Scientist: The target is an RlpA-like double-psi beta-barrel domain-containing protein from Lactuca.

Target sequence: MTQPTIIVLILFSLLITNAKSRGKNVTPEQHVSKRLLLGLANITQAPMTISSFEKGGDGGAPSACDGKYHSNSEYIVALSTKWYNHGQRCFDYIDIYYHDKSAKAMVIDECGSKDCPDNIVVASKAIWVFLQVPHSEWGETVITWSVPI

Starting minibinder: MSEEELEERLERLAERRMEEHADEVAEIAEEAEEKGYTPVAIIFKNGDDPDEYGLGIAHVKDGRIVGIHTLPASALPLSEIE

Backbone model:
């Protein structure tokens, strides 16, 4: 079952405030128009956690999509059961956003145990490193994600 | 409430929240410009909750989102909309 993609209209805008510009020369270029793009976007905020996808790692069983273990150097995720969607997202990609970084990750597994929260993304070490998540947040942080546009 | 009315109310709340956090919005926008990105305010869903939205600043290049910075206290609960 293919989920419909909603086209997001993005109006470019720049918001500049006087609080940051105190002490600068006043010029007409400080006036900036702003626009807020409103649209139904398939972008979701969720917690992201870390787990091993390798044999003997803390993720346990082989990945649900293919019955295999995978290297933690791959850009891969497990999704909570609702988003795993009975395997329909297996081998599809998602985009994960963290501040000014984004990573493309393949869905390879389900986070479906009793201990797995709803609405969660479990990502390999490679994704955490690539997104440059500070070590103070390792284990759990907040990201946004979408299907690729 | 109609979808158009909801969108108008969300827009007004989001504008107010950006003004309340103007220093951070300006910092995020300045960072985008330094990297050659266009900053764009976006309203996104918070999880799958149909009544909860969030506010962020997307960094856009060549029509693609390359990053999303969520604002502090970014939740836009419908109870705060007029």
């Amino acid at each position: 079952m293919t989920q419909p993609t909603i086209i997001v209209l993005i109006l470019f805008s720049l918001l500049i405030t006087n609080a940051k510009s105190r002490g600068k020369n006043v010029t007409p270029e400080q006036h900036v128009s702003k626009r807020l793009l409103l649209g139904l976007a398939n972008i979701t905020q969720a917690p992201m956690t870390i787990s091993s996808f390798e044999k003997g790692g803390d993720g346990g069983a082989p990945s649900a999509c293919d019955g295999k273990y995978h290297s933690n150097s791959e850009y891969i995720v497990a999704l909570s059961t609702k988003w795993y969607n009975h395997g329909q997202r297996c081998f599809d990609y998602i985009d994960i956003y963290y501040h000014d970084k984004s990573a493309k990750a393949m869905v390879i597994d389900e986070c479906g145990s009793k201990d797995c929260p709803d609405n969660i993304v479990v990502a390999s070490k490679a994704i955490w490193v690539f997104l440059q998540v500070p070590h103070s947040e390792w284990g759990e942080t907040v990201i946004t994600w979408s299907v690729p546009i | 409430m109609s979808e158009e009315e909801l969108e108008e109310r969300l827009e007004r709340l989001a504008e107010r929240r950006m003004e309340e956090h103007a220093d951070e919005v300006a910092e995020i926008a300045e960072e985008a410009e330094e990297k050659g990105y266009t900053p764009v305010a976006i309203i996104f869903k918070n999880g799958d909750d149909p009544d909860e939205y969030g506010l962020g600043i997307a960094h856009v290049k060549d029509g693609r989102i390359v990053g999303i910075h969520t604002l502090p206290a970014s939740a836009l609960p419908l109870s705060e909309i007029e």

All structures and binding effects here are computed rather than measured, and could be mistaken.

Relative to the starting design, our template, is the I42E variant a tighter or a looser binder?

Colleague: Looser, by prediction. The mutation puts a charge in place of a hydrophobic side chain on the binder's first strand. Neither design docks in a reliable way, so contacts can't explain the loss.

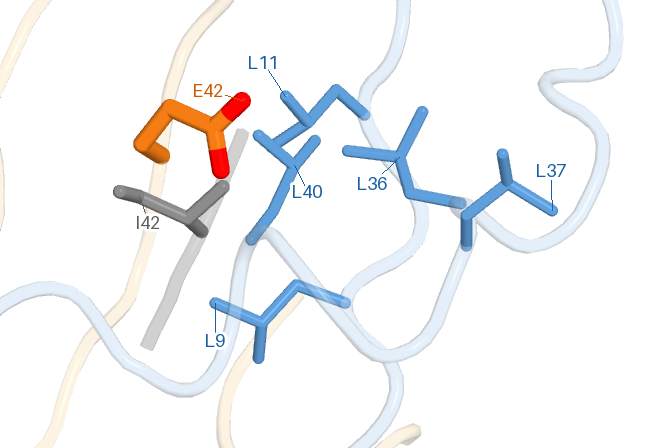
I42E is shown with target L36, L37 and L40, with the old side chain gray, the new one orange and target residues blue. The close-ups each come from a single predicted structure, whose polar contacts are dashed; the text follows the consensus of the predictions, so the two can differ.

Scientist: Would E15R with D23V, in the first and second helices, count as affinity-maturing?

Colleague: No, predicted affinity stays about flat. Binder R15 hydrogen-bonds to the backbone of target L36, while V23 finds no lasting partner. The template has no dependable pose for comparison, and it stays in place.

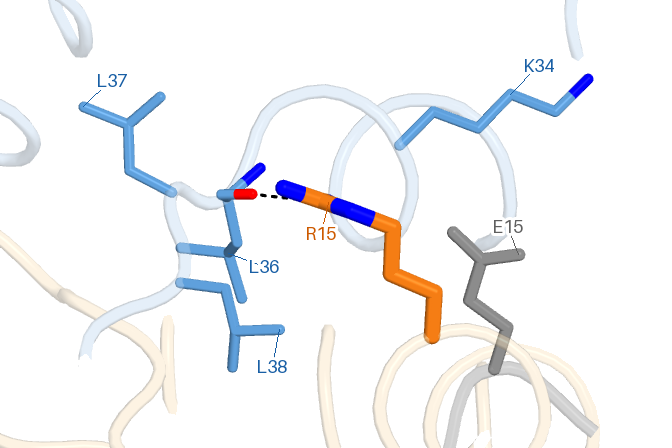
E15R is shown with target K34, L36, L37 and L38.

Scientist: Does combining L13A, E27D, V66K and I68P enhance binding?

Colleague: No, it reduces predicted binding. The first two mutations sit in helices and the others in the third strand. Proline lacks a backbone NH and could disrupt strand pairing, but with four mutations and no trustworthy pose, that is conjecture.

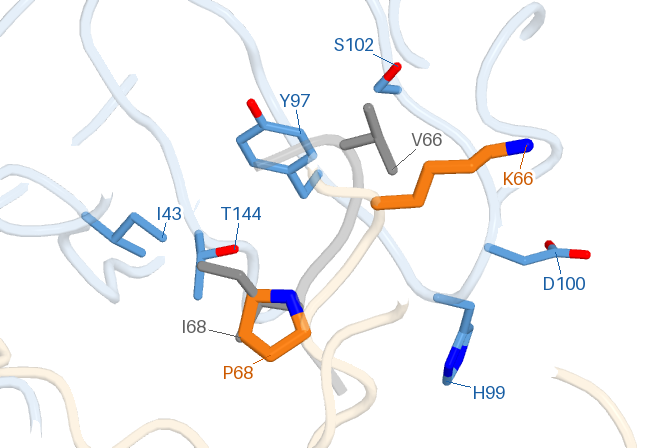
I68P and V66K are shown with target I43, Y97, H99 and S102.

Scientist: Is the T70V variant tighter or looser than the template?

Colleague: Neither; its computed affinity roughly matches. Valine swaps a hydroxyl for a methyl on the third strand and keeps the branched shape. Docking remains uncertain, and the mutation isn't kept.

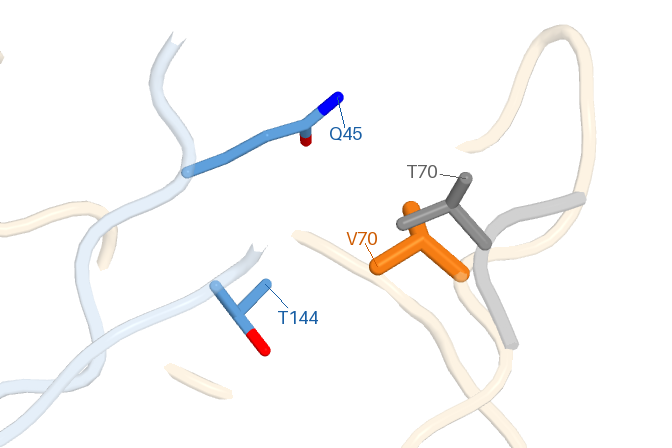
T70V is shown with target Q45 and T144.

Scientist: Would Y37E with N46D mature affinity?

Colleague: Yes, predicted affinity improves, and this becomes the template. A pose now emerges, with binder D46 on the first strand grazing target I43 and Q45. Binder E37, in a loop, has no persistent contact. Such sparse contacts don't explain the gain or show which mutation is responsible.

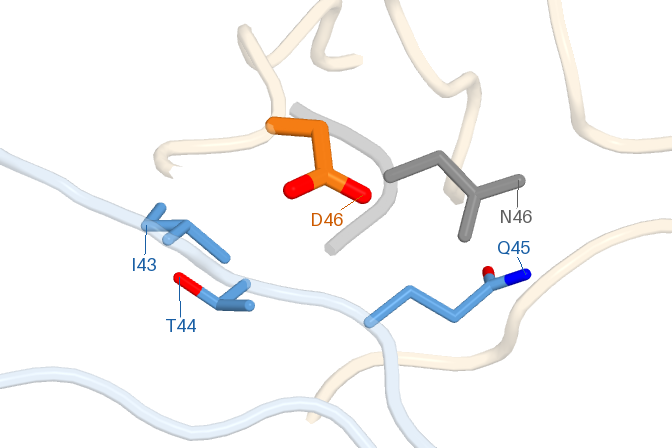
N46D is shown with target I43, T44 and Q45.

Scientist: Does adding E33K and Y53W enhance binding?

Colleague: No, modelled binding falls. Neither position held the target steadily before. Now binder K33, on the second helix, brushes target L14, while W53 on the second strand remains unengaged. The pose shifts, bringing binder F44 against target T144 but breaking the salt bridge from binder D48 to target K82, which may contribute to the loss.

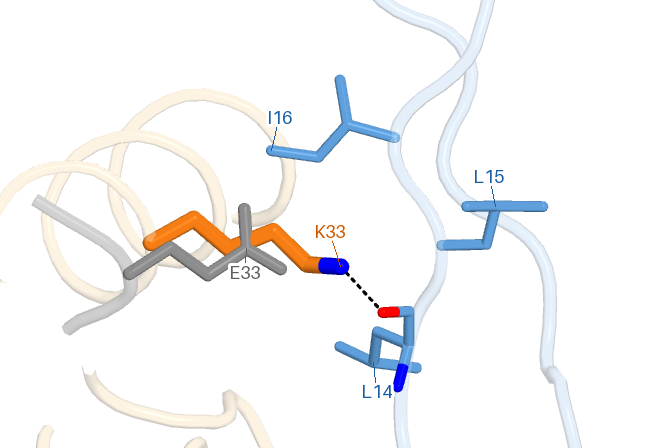
E33K is shown with target L14, L15 and I16.

Scientist: Is I68V tighter or looser?

Colleague: Far tighter in the prediction, and it becomes the template. Like isoleucine, this third-strand valine rests against target I43 and Y97 and makes a backbone hydrogen bond with target H99. The differences lie elsewhere: binder E11 and A14 now meet target L38, and binder V25 meets target L14. Perhaps the smaller side chain lets the whole binder settle differently while preserving its hydrophobic contact.

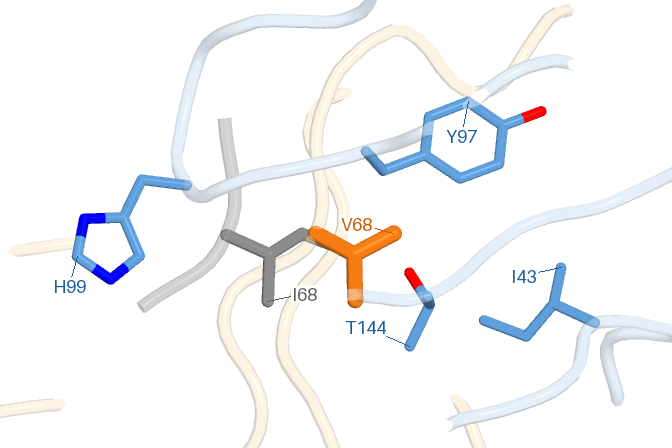
I68V is shown with target I43, Y97, H99 and T144.

Scientist: Would E15R, E30H, A41I and H59M together be affinity-maturing?

Colleague: No, they sharply erode predicted affinity. Binder A41, on the first strand, had backbone hydrogen bonds to target L37 and G39 and lay against L38. Isoleucine loses these and meets target F12 instead. Binder R15 leaves that phenylalanine and skims target V32, H30 skims target R22, and M59 retains the contact with target D100. The contacts gained with I68V also vanish. Extra bulk at position 41 may pry the paired backbones apart, though it isn't tested alone.

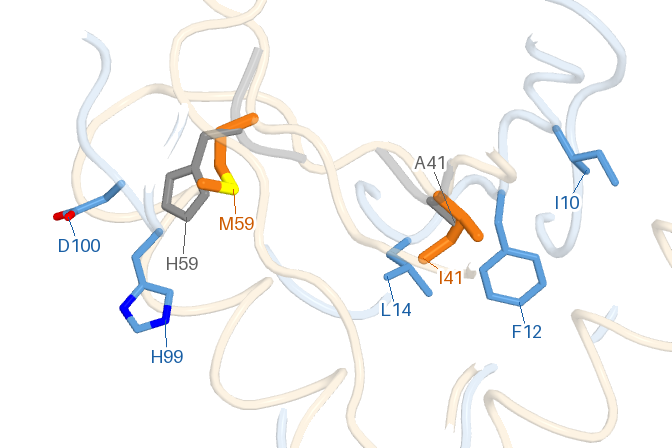
A41I and H59M are shown with target F12, H99 and D100, with the old binder laid onto the new pose.

Scientist: Does H69M enhance binding?

Colleague: No, predicted binding is essentially unaltered, so histidine stays. Either side chain on the third strand lies against target H99. Binder V40 and I42 gain target I6, and binder A41 gains target F12, while binder E31, K35 and H59 lose their contacts with target D100. These changes may offset one another.

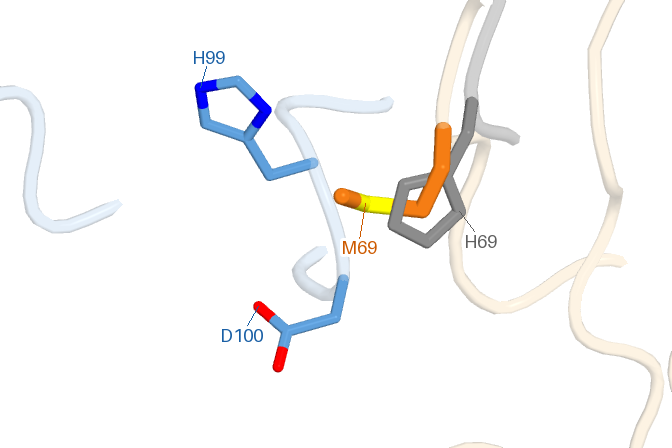
H69M is shown with target H99 and D100.

Scientist: Is a variant with E7R, D48L, H59Y and T70V tighter or looser?

Colleague: Tighter, as modelled, and all four enter the template. On the first helix, R7 reaches target L40, where glutamate had no steady partner. Loop residue 48 trades its salt bridge with target K82 for hydrophobic contact with target P47. On the second strand, Y59 spans target H99 as well as D100, while V70 only grazes target Q45 and T144, as threonine did. In the shifted pose, binder E15, K35 and A41 also gain target L38, D100 and L36, respectively. Broader packing plausibly helps, but no single mutation can take the credit.

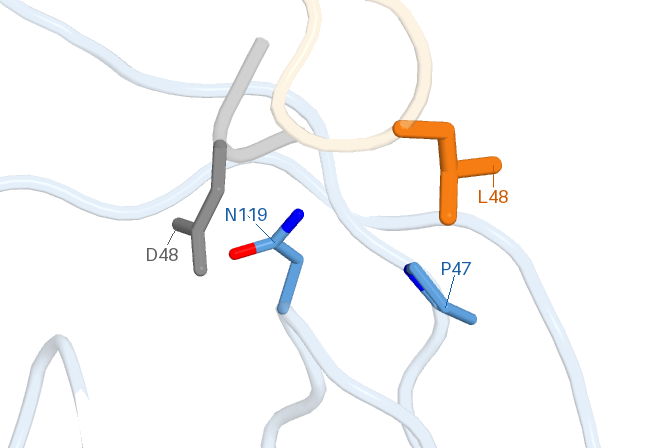
D48L is shown with target P47 and N119, with the old binder laid onto the new pose.

Scientist: Would H69L be an affinity-maturing change?

Colleague: No, computed affinity drops steeply. Leucine still touches target H99, but the binder moves: its Y53 gains target L40, while its F44 loses target T144 and its V68 loses target I43. Histidine's flat, polar ring may support an alignment that leucine doesn't.

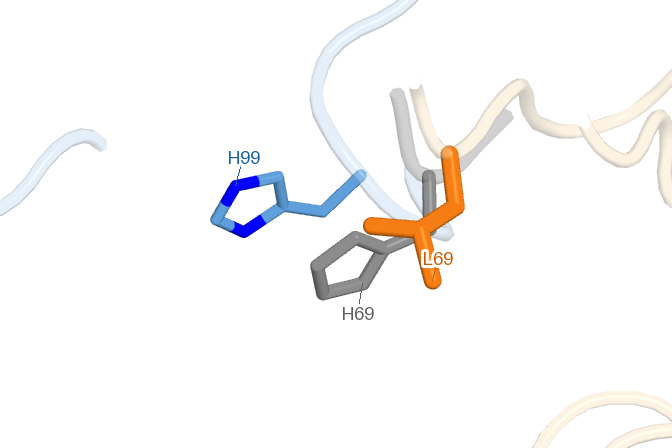
H69L is shown with target H99.

Scientist: Does the combination A14Q, E33D, I57V and V60A enhance binding?

Colleague: No, it greatly reduces predicted binding, and no reliable pose remains. In the template, binder A14 sits against target L38, E33 pairs with target K34, and I57 touches target L36, while V60 has no stable contact. Enlarging the alanine could crowd the interface, and shortening the others could weaken contacts or the fold, but the effects can't be separated.

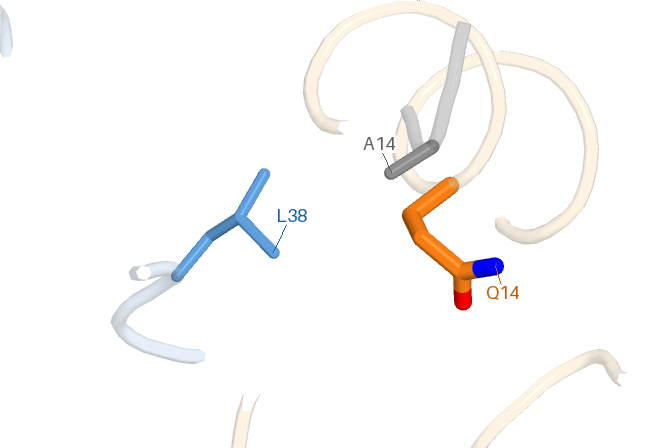
A14Q is shown with target L38, with the variant laid onto the earlier design's pose.

Scientist: Is I42Q tighter or looser than the template?

Colleague: Much looser, by prediction. Isoleucine lay against target A41, whereas glutamine meets target L40. Binder I65 gains target I43, but the first helix loses the contacts of R7 with target L40 and of E11 and A14 with target L38. Since glutamate also fared worse here, this position seems to need a hydrophobic side chain suited to a strand.

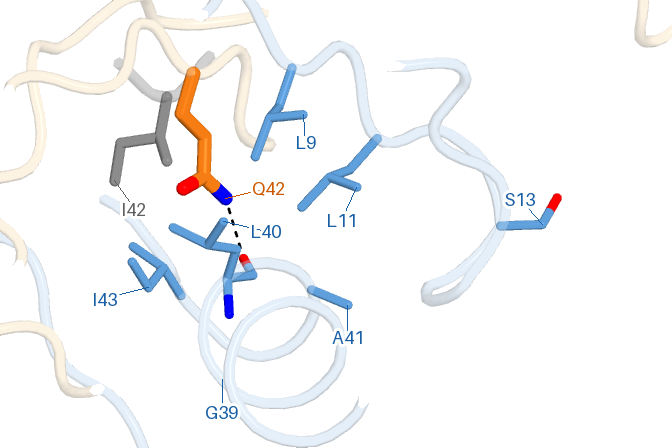
I42Q is shown with target G39, L40, A41 and I43.

Scientist: Would L10F mature affinity?

Colleague: No, it erodes modelled affinity severely. Neither side chain at this first-helix position steadily touches the target, so the larger ring may act by disturbing the binder's own packing. The pose changes, and binder R7, E15 and K35 lose their packing against target L40, L38 and D100. New contacts from binder E31 to target D100 and binder L48 to target A46 apparently don't compensate.

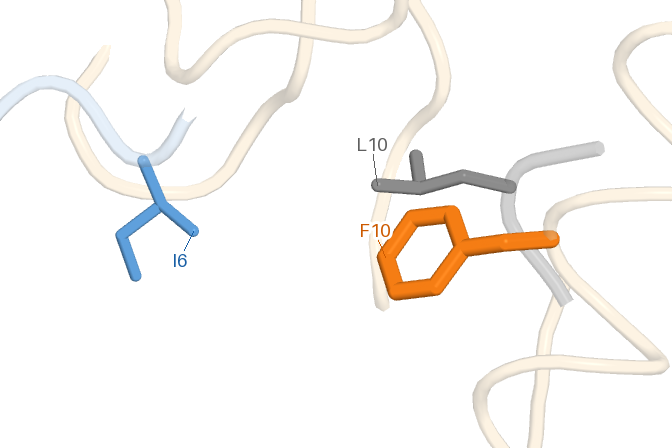
L10F is shown with target I6.

Scientist: Does H69M enhance binding on the present template?

Colleague: No, here it reduces predicted binding. Methionine keeps the contact with target H99, but the pose shifts, separating binder Y59 from that histidine, binder K35 from target D100, and binder A41 from target L36. Those packing contacts all arrived with this template, which may explain why the same mutation was neutral earlier.

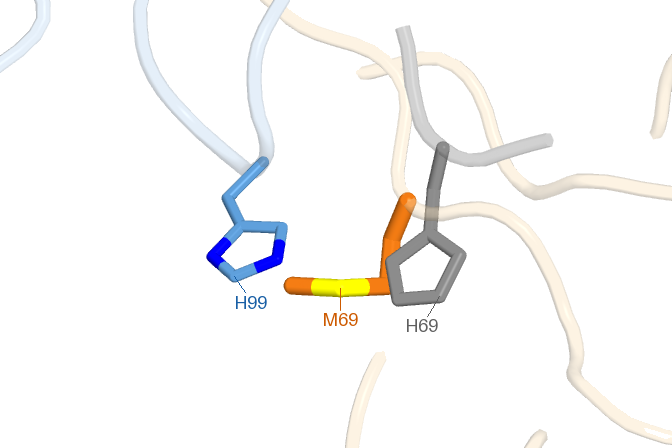
H69M is shown with target H99.

Scientist: Is D46N, which restores the starting residue, tighter or looser?

Colleague: Tighter in the prediction, and it becomes the template. Both side chains only brush target Q45, so the contacts offer no explanation. Removing a charge beside the interface might lower the cost of shedding water. The result also suggests that N46D didn't drive the earlier gain alongside Y37E, although the background has changed.

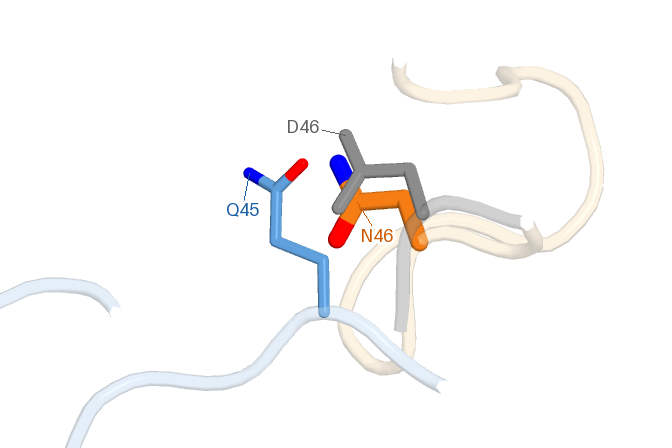
D46N is shown with target Q45.

Scientist: Would E33M count as affinity-maturing?

Colleague: No, it erodes expected affinity. Binder E33 formed a salt bridge with target K34, while neutral methionine merely skims target I16. Binder R7 moves from target L40 to I6, and binder E15 and K35 no longer rest against target L38 and D100. The charge pair may help hold the second helix in position.

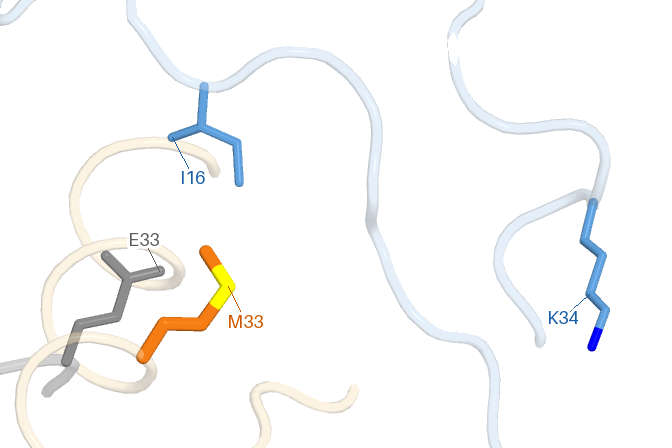
E33M is shown with target I16 and K34.

Scientist: Does a variant with E11I, A41V, F44L and H69T enhance binding?

Colleague: No, predicted binding is greatly reduced. Binder V41 still touches target L38 but loses L36 and the backbone hydrogen bonds to target L37 and G39. Binder I11 and T69 retain only faint contact with target L38 and H99, respectively, and L44 keeps target I43 and T144 but loses Q45. Binder K45 gains contacts along target residues 42 to 44 as the pose shifts, evidently too little to compensate. Both variants that enlarge binder A41 lose the same backbone bonds, which suggests limited room, though neither isolates that mutation.

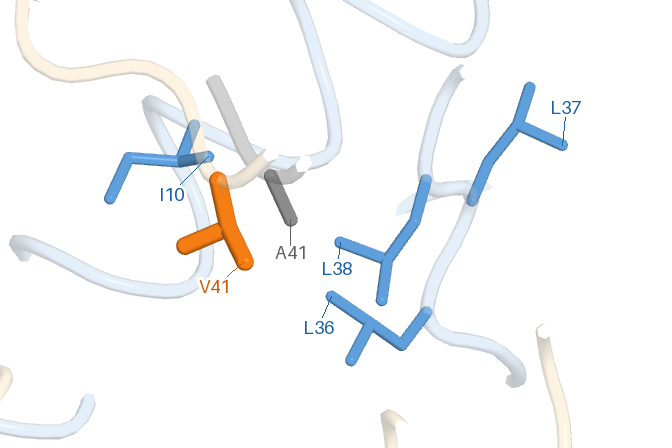
A41V is shown with target L36, L37 and L38.

Scientist: Which design comes out best overall?

Colleague: The template reached with D46N, which is predicted to bind far better than the start and has a confidently modelled interface. It carries E7R, Y37E, D48L, H59Y, I68V and T70V.

Final sequence: MSEEELRERLERLAERRMEEHADEVAEIAEEAEEKGETPVAIIFKNGLDPDEYGLGIAYVKDGRIVGVHVLPASALPLSEIE

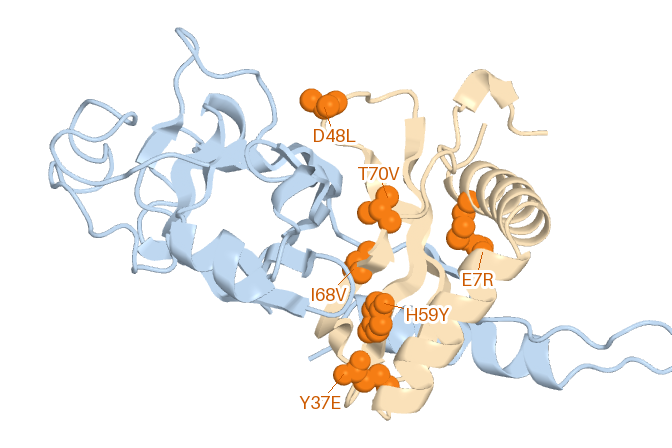
The whole final complex is shown with the target pale blue, the binder pale orange and side chains that differ from the start as orange spheres.

Scientist: What does this target want from a binder?

Colleague: The predictions favor a first strand that pairs with the target's backbone: binder A41 with target L37 and G39, binder I43 with target G39 and A41, and binder K45 and the loop residue G47 with target Q45. Along that strand they favor a hydrophobic isoleucine at 42, neutral asparagine at 46, and probably a small residue at 41 and an aromatic one at 44.

Around it, binder E11, A14, E15 and M18 cover target L38, R7 reaches target L40, and L48 meets target P47. On the third strand, a compact valine at 68 suits target I43 and Y97, while the rings of binder H69 and neighboring-strand Y59 lie against target H99. At the edges, acidic binder E33 and E15 pair with target K34 and R35, and binder K35 pairs with target D100.

The predictions argue against polar residues at binder position 42, phenylalanine at 10, aliphatic replacements for H69, losing the acid at 33 and, less certainly, added bulk at 14 or 41. Keeping a mutated residue's own contact is no guarantee, since several variants do so while losing packing elsewhere.